User: The target is the uncharacterized protein R07B1.6 from Caenorhabditis elegans.

Target sequence: MHLFFAHILAVSIVVRITDSCAATSGTTTTTIAPTTCTTCTTDLIGIVTGNDGDMTPTSAITADANGCSVITYTCERTPVVATDVVLITFYSDSQNPTDVGTENGVGTANVVMNCVNGQWVKEGIVINDVECQIIT

Starting nanobody, numbered sequentially: EVQLVESGGGLVQPGGSLTLSCAASGFTVSSYIMAWYRQAPGKKRELVAAITGRGPKYYMDSVKGRFTISRDNAKNSVYLQMNSLRAEDTAVYYCARPDYDNGGELSWGQGTLVTVSS

Backbone model:
């Protein structure tokens, strides 16, 4: 009876300590960083309001072919007014329009951004704000 | 009262340039979307360019790269620089403050005629 007990205890201790270290290294942080292209949320984009013509865009997050997040902002009245000229402006800093791009359309306009390293990116620029305007 | 006064129209040869001016009174242009429209005889009035209060701009496809809208807040004025003019740019040009909130009601000027002709 006593011989049984001593053998099992020694083996269990070694294995469990190793597993505990691995589990503690389960900060294997692998789950922390490997796909930072899936971590972006709508909260990363501020909606500019209060300016002439401003309205609230809608948004949708989807996945691209690689499983990375893509966000689409859509600027349109509800219901769509086919004669509207619509402008959607994207800013790195909404207080510095020189870092801005725009998309426009008749009735509706969209902007598409990719999640890169935990940030929404359009054509190499980190985007932090969006502004949707009806200009006619 | 809101008033918009266009100027700078005239006769110009194809490939030429004109600068249209719009002097506004009764409101501050930097607080509003400001636009240039044009209307050729027998055609609908069409939006040519717009500038938002924050500075972002719109151009219709046929004028993009040739026309530039700008604003001078100190003069309370809006401009349309028209380069590489074509016969199809011939129209009366109107400065406007669009008001989409009131079903698209606009404040208009009297217009300025641009004629592009050999």
């Amino acid at each position: 009876m006593h011989l049984f007990f001593a053998h099992i205890l020694a083996v269990s201790i070694v294995v469990r300590i190793t597993d505990s270290c691995a589990a503690t290294s389960g900060t294997t942080t692998t789950t922390i960083a490997p796909t930072t292209c899936t971590t972006c949320t709508t909260d990363l984009i501020g909606i500019v309001t209060g300016n002439d013509g401003d309205m609230t865009p809608t948004s949708a997050i989807t996945a691209d072919a690689n499983g990375c997040s893509v966000i689409t902002y859509t600027c349109e009245r509800t219901p769509v007014v086919a004669t509207d000229v619509v402008l959607i402006t994207f800013y790195s800093d909404s207080q510095n329009p020189t870092d801005v791009g725009t998309e426009n359309g008749v009735g509706t306009a969209n902007v598409v951004m990719n999640c890169v390293n935990g940030q929404w990116v359009k054509e190499g620029i980190v985007i932090n704000d969006v502004e949707c305007q009806i200009i006619t | 009262e809101v008033q918009l006064v266009e100027s700078g129209g005239g006769l110009v040869q194809p490939g030429g340039s004109l600068t249209l001016s719009c002097a506004a009174s009764g409101f501050t242009v930097s607080s509003y979307i400001m636009a240039w429209y044009r209307q050729a005889p027998g055609k609908k009035r069409e939006l040519v360019a717009a500038i938002t209060g924050r500075g972002p701009k719109y151009y219709m496809d046929s004028v993009k790269g040739r026309f530039t809208i700008s604003r001078d807040n100190a003069k309370n004025s809006v401009y349309l620089q028209m380069n590489s003019l074509r016969a199809e740019d011939t129209a009366v040009y109107y400065c406007a403050r669009p008001d989409y909130d009131n079903g698209g009601e606009l404040s208009w000027g009297q217009g300025t005629l641009v004629t592009v002709s050999s």

Expert: All structures and binding outcomes here are computed, not measured.

User: The first trial is Ser31Thr + Pro56Ser + Pro98Lys. On the target, Ser31 grazes Asp52, Pro56 rests on Thr89, and Pro98 brushes Asp52 and Ile135. What's the likely effect?

Expert: A predicted gain in binding, so this becomes the parent sequence. Ser56 adds a hydrogen bond to target Asp99, Lys98 bonds to the backbone of target Thr136, and Thr31 stays peripheral. The polar contacts may help, but no substitution can be credited alone.

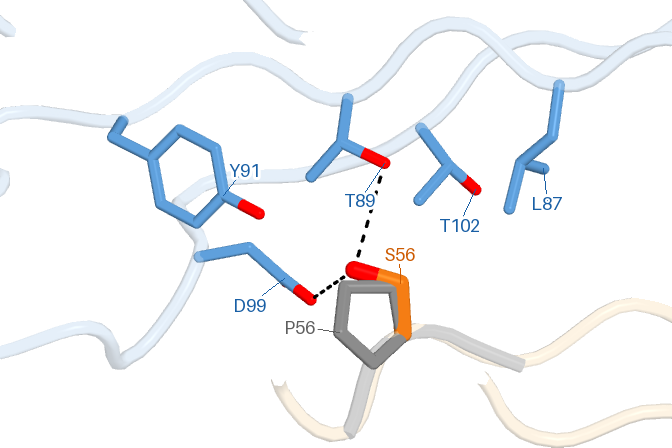
Pro56Ser, old side chain gray and new orange, with target Thr89, Tyr91 and Asp99 in blue. Dashes in these pictures mark polar contacts in a single prediction; some don't hold up in repeat predictions, and the text doesn't count them.

User: Ser56, in CDR2, touches target Thr89 and Asp99. What does reverting it, Ser56Pro, do to binding?

Expert: It weakens predicted binding. Proline keeps the Thr89 contact but loses the hydrogen bond, suggesting that serine's hydroxyl or freer backbone suits this polar patch.

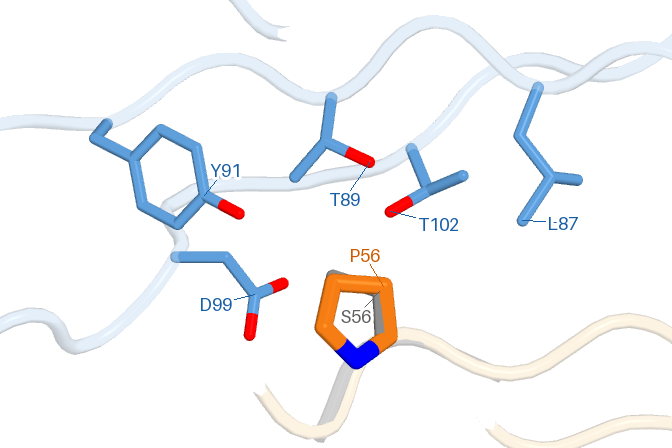
Ser56Pro with target Thr89, Tyr91 and Asp99.

User: Lys57 skims target Leu87 and Thr102, Lys98 bonds to target Thr136, and Tyr100 contacts target Asp52, Gly53, Ile134 and Thr136. Up, down, or flat after Lys57Ile + Lys98Asp + Tyr100Leu?

Expert: Sharply down, by prediction. Ile57 has no stable contact, and Leu100 lacks tyrosine's hydrogen bonds. Asp98 bonds to Thr136 but lies near target Asp52, so charge repulsion may contribute.

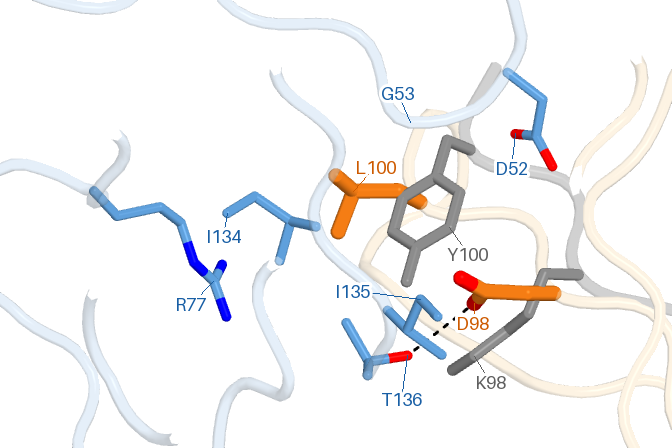
Lys98Asp + Tyr100Leu with target Asp52, Ile134 and Thr136.

User: Thr31, in CDR1, only grazes target Asp52. Is binding lower or higher after Thr31Tyr?

Expert: Neither; it is modelled as essentially the same, and Thr31 stays. Tyrosine also scarcely reaches Asp52, so its ring probably finds little to grip.

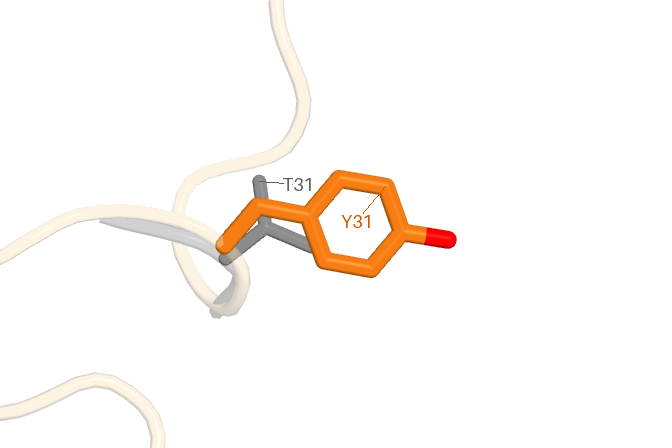
Thr31Tyr, with no target residue near enough to draw.

User: Tyr100, in CDR3, hydrogen-bonds to target Asp52, Ile134 and Thr136. Does Tyr100Leu alone make a better or worse binder?

Expert: Neither; predicted binding stays comparable, and the parent sequence stands. Leucine keeps the backbone bond to Asp52 and lies against target Gly53 and Ile135. The ring seems dispensable, so the earlier large loss probably involves binder position 57 or 98.

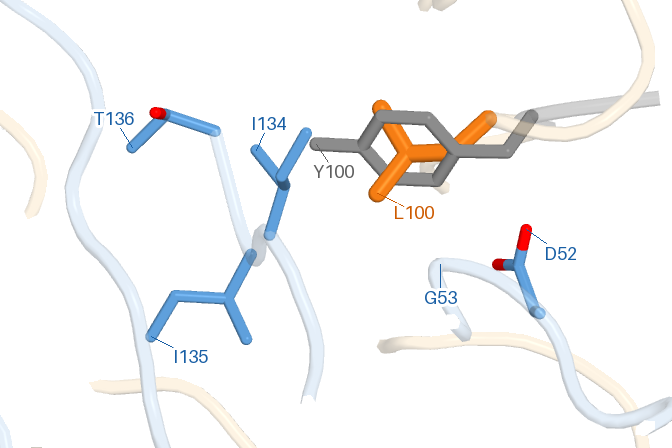
Tyr100Leu with target Asp52, Gly53 and Ile135.

User: Tyr58, in CDR2, lies against target Val85, Asn104 and Ile135. What's the likely effect of Tyr58Phe?

Expert: A loss in binding is expected. Phenylalanine touches the same residues, so its contacts don't explain why removing the hydroxyl hurts.

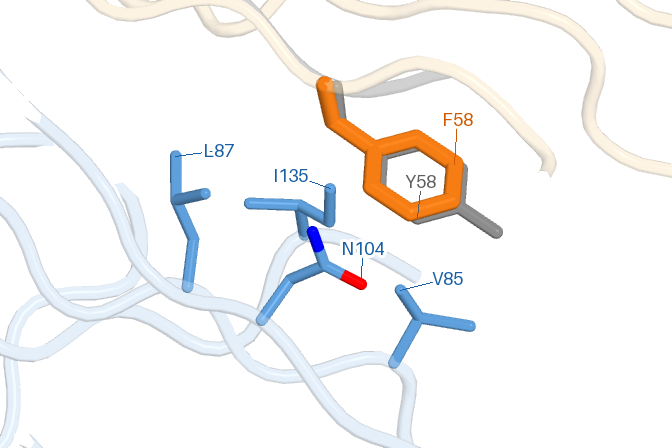
Tyr58Phe with target Val85, Asn104 and Ile135.

User: Tyr100 still covers target Asp52, Gly53 and Ile134. What does Tyr100Arg do?

Expert: It strengthens predicted binding and joins the parent sequence. Arginine only brushes Asp52, but binder Asp99 no longer sits near that acid, and binder Arg54 gains a salt bridge to target Glu131. Better charge balance may outweigh the lost packing.

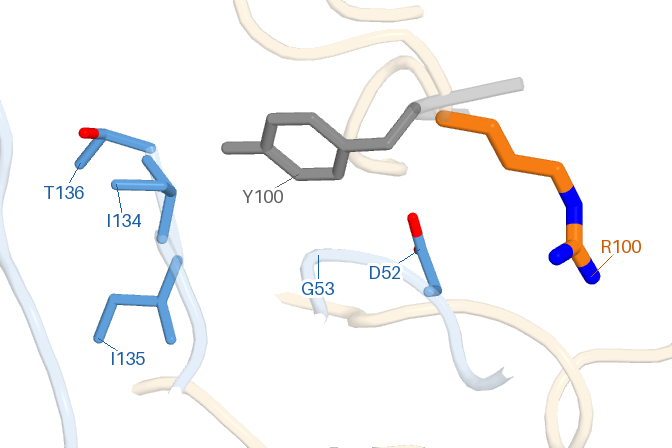
Tyr100Arg with target Asp52, Gly53 and Ile134.

User: Arg100 has just that light contact with target Asp52. Up, down, or flat after Arg100Val?

Expert: Far down, as computed. Valine nestles against target Asp52, Gly53, Ile134 and Ile135, yet binder Asp99 again approaches Asp52 and binder Ile33 loses its backbone bond to it. Charge appears to matter more than packing here.

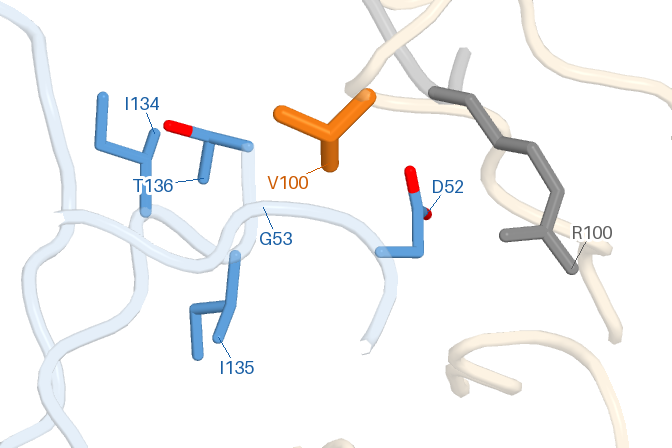
Arg100Val with target Asp52, Ile134 and Ile135.

User: Arg54 spans target Val48, Asn51, Tyr91, Ser94, Pro97 and Glu131; Tyr58 meets target Val85, Asn104 and Ile135; Asn102 touches target Ile134. Is binding lower or higher after Arg54Met + Tyr58Ile + Asn102Glu?

Expert: Neither; it is predicted to be about the same, so none is kept. Met54 loses the salt bridge but retains much of the packing, Ile58 lets go of Val85, and Glu102 has no lasting partner. Binder Met60 now reaches Val85, so gains and losses may cancel.

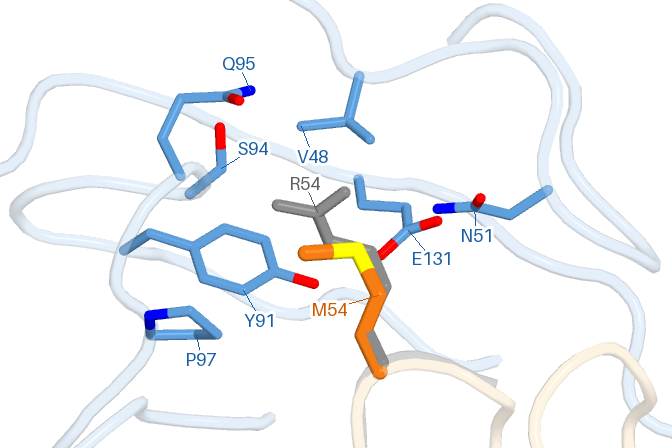
Arg54Met with target Asn51, Tyr91 and Glu131.

User: Ser56 now bonds to target Thr89, Lys98 contacts target Ile134 through Thr136, and Arg100 grazes target Asp52. Does Ser56Pro + Lys98Pro + Arg100Tyr make a better or worse binder?

Expert: A much worse binder, by prediction. Both prolines make only glancing contact, while Tyr100 spreads over target Gly53 and Ile134 through Thr136. The loss fits the single trials at 56 and 100, leaving the share of Pro98 unknown.

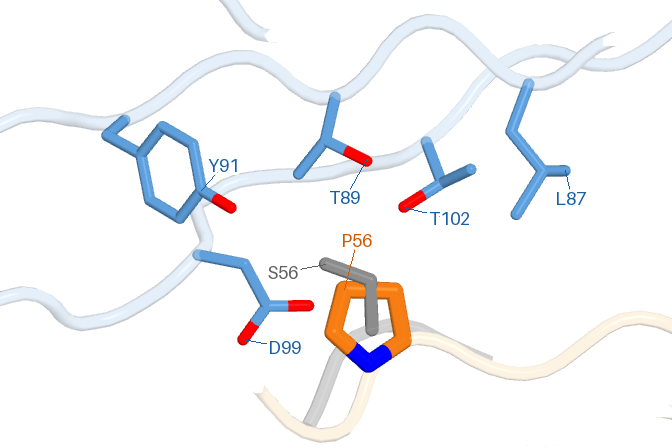
Ser56Pro with target Thr89, Asp99 and Thr102.

User: Binder Gly53, in CDR2, has no stable target contact. What's the likely effect of Gly53Ser?

Expert: A predicted loss in binding. Serine brushes target Asn51, and although Arg100 gains a salt bridge, hydrogen bonds vanish from Ile33 to target Asp52 and from Arg54 to target Ser94. Glycine may allow a loop shape that positions those binder residues.

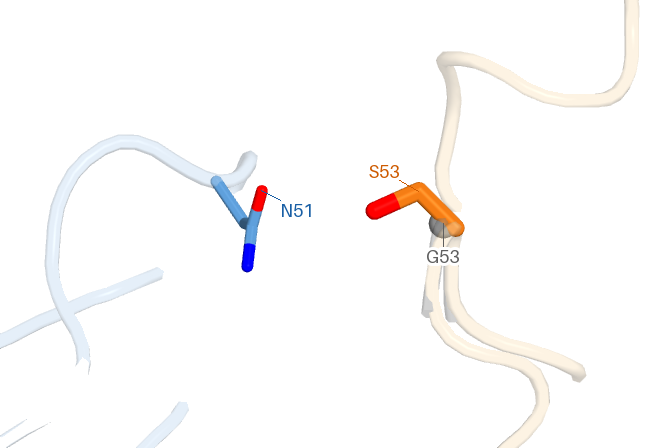
Gly53Ser with target Asn51.

User: Arg54 pairs with target Glu131, Ser56 bonds to target Thr89, and Arg100 skims target Asp52. What does Arg54Ser + Ser56Arg + Arg100Val do?

Expert: It greatly weakens predicted binding. The binder cannot be placed reliably, so contacts offer no explanation, though Arg100Val is already damaging alone.

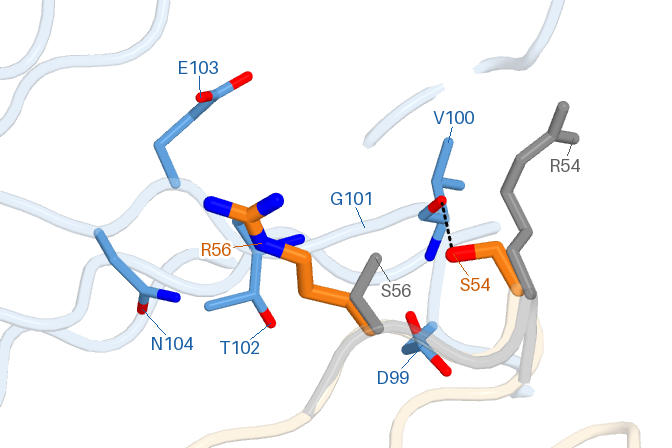
Arg54Ser + Ser56Arg, the old binder overlaid on the new pose, with target Asp99 through Asn104.

User: Asn102, in CDR3, rests on target Ile134. Up, down, or flat after Asn102Leu?

Expert: Flat in the prediction, so Asn102 remains. Leucine keeps Ile134 and adds target Arg77, but extra hydrophobic surface seems to offer little here.

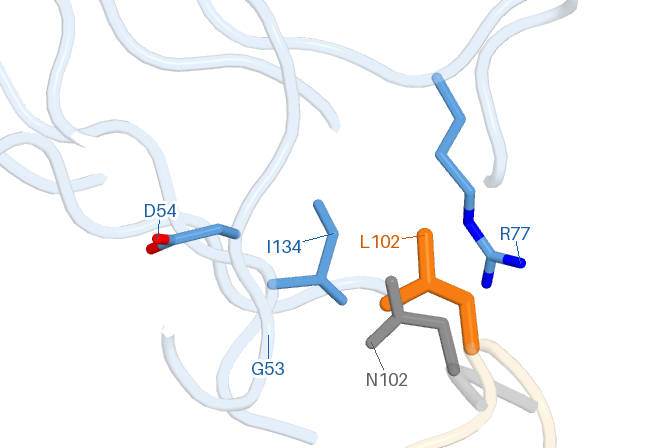
Asn102Leu with target Arg77 and Ile134.

User: Leu106, in CDR3, has no consistent target contact. Is binding lower or higher after Leu106Pro?

Expert: Slightly higher, as modelled, and Pro106 enters the parent sequence. It also stays off the target, but Arg100 gains a salt bridge to target Asp52, and Lys98 trades a hydrogen bond for packing against target Gly53 and Thr136. Proline may act by shaping the loop.

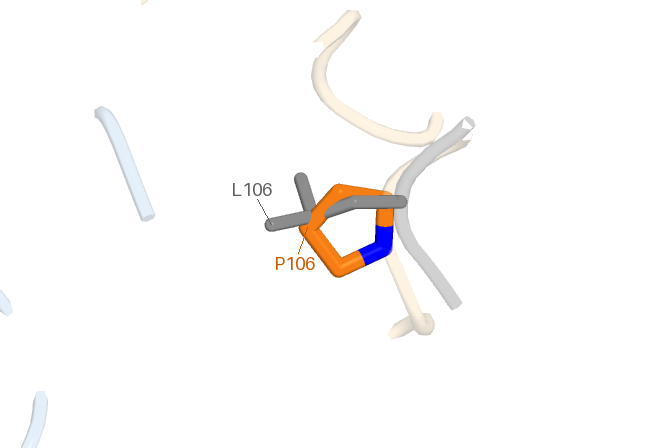
Leu106Pro, with no target residue near enough to draw.

User: Thr31 grazes target Asp52, Arg100 pairs with it, and Asn102 touches target Ile134 and bonds to target Arg77. Does Thr31Ser + Arg100Tyr + Asn102Leu make a better or worse binder?

Expert: A worse binder, by prediction. Ser31 stays marginal, Tyr100 contacts target Gly50 through Asp52 without a salt bridge, and Leu102 loses Arg77. Earlier trials suggest that losing arginine at binder position 100 contributes, though this one doesn't isolate it.

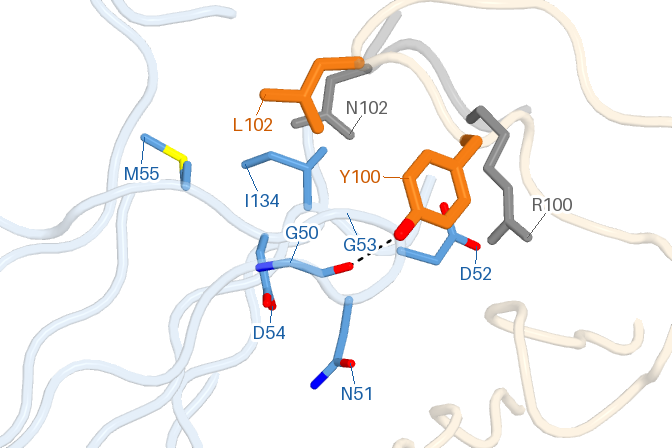
Arg100Tyr + Asn102Leu with target Gly50, Asp52 and Ile134.

User: Which design comes out best?

Expert: The one carrying Ser31Thr + Pro56Ser + Pro98Lys + Tyr100Arg + Leu106Pro. It is predicted to bind far better than the start, with a confidently modelled interface.

Final sequence: EVQLVESGGGLVQPGGSLTLSCAASGFTVSTYIMAWYRQAPGKKRELVAAITGRGSKYYMDSVKGRFTISRDNAKNSVYLQMNSLRAEDTAVYYCARKDRDNGGEPSWGQGTLVTVSS

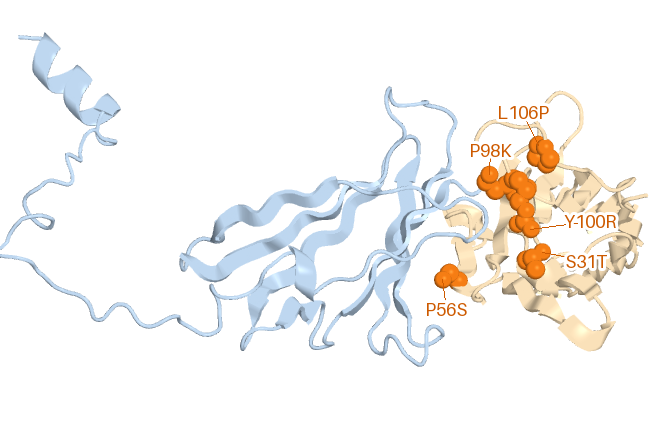
The final complex, target pale blue and binder pale orange, with changed side chains as orange spheres.

User: What does this target want from a binder?

Expert: The predictions favor positive charge near target Asp52, most clearly Arg100, and a small polar Ser56 beside target Thr89. Binder Ile33, Leu47, Tyr58 and Lys98 surround target Ile135 with hydrophobic surface, with Ile33 also bonding to Asp52 through its backbone. Arg54 reaches target Asn51 and Tyr91, though another long side chain may serve. Binder positions 31 and 102 seem tolerant, and Pro106 helps slightly.

The predictions disfavor proline at 56, serine at 53, phenylalanine at 58, valine at 100 even with its added contacts, and probably an acid at 98.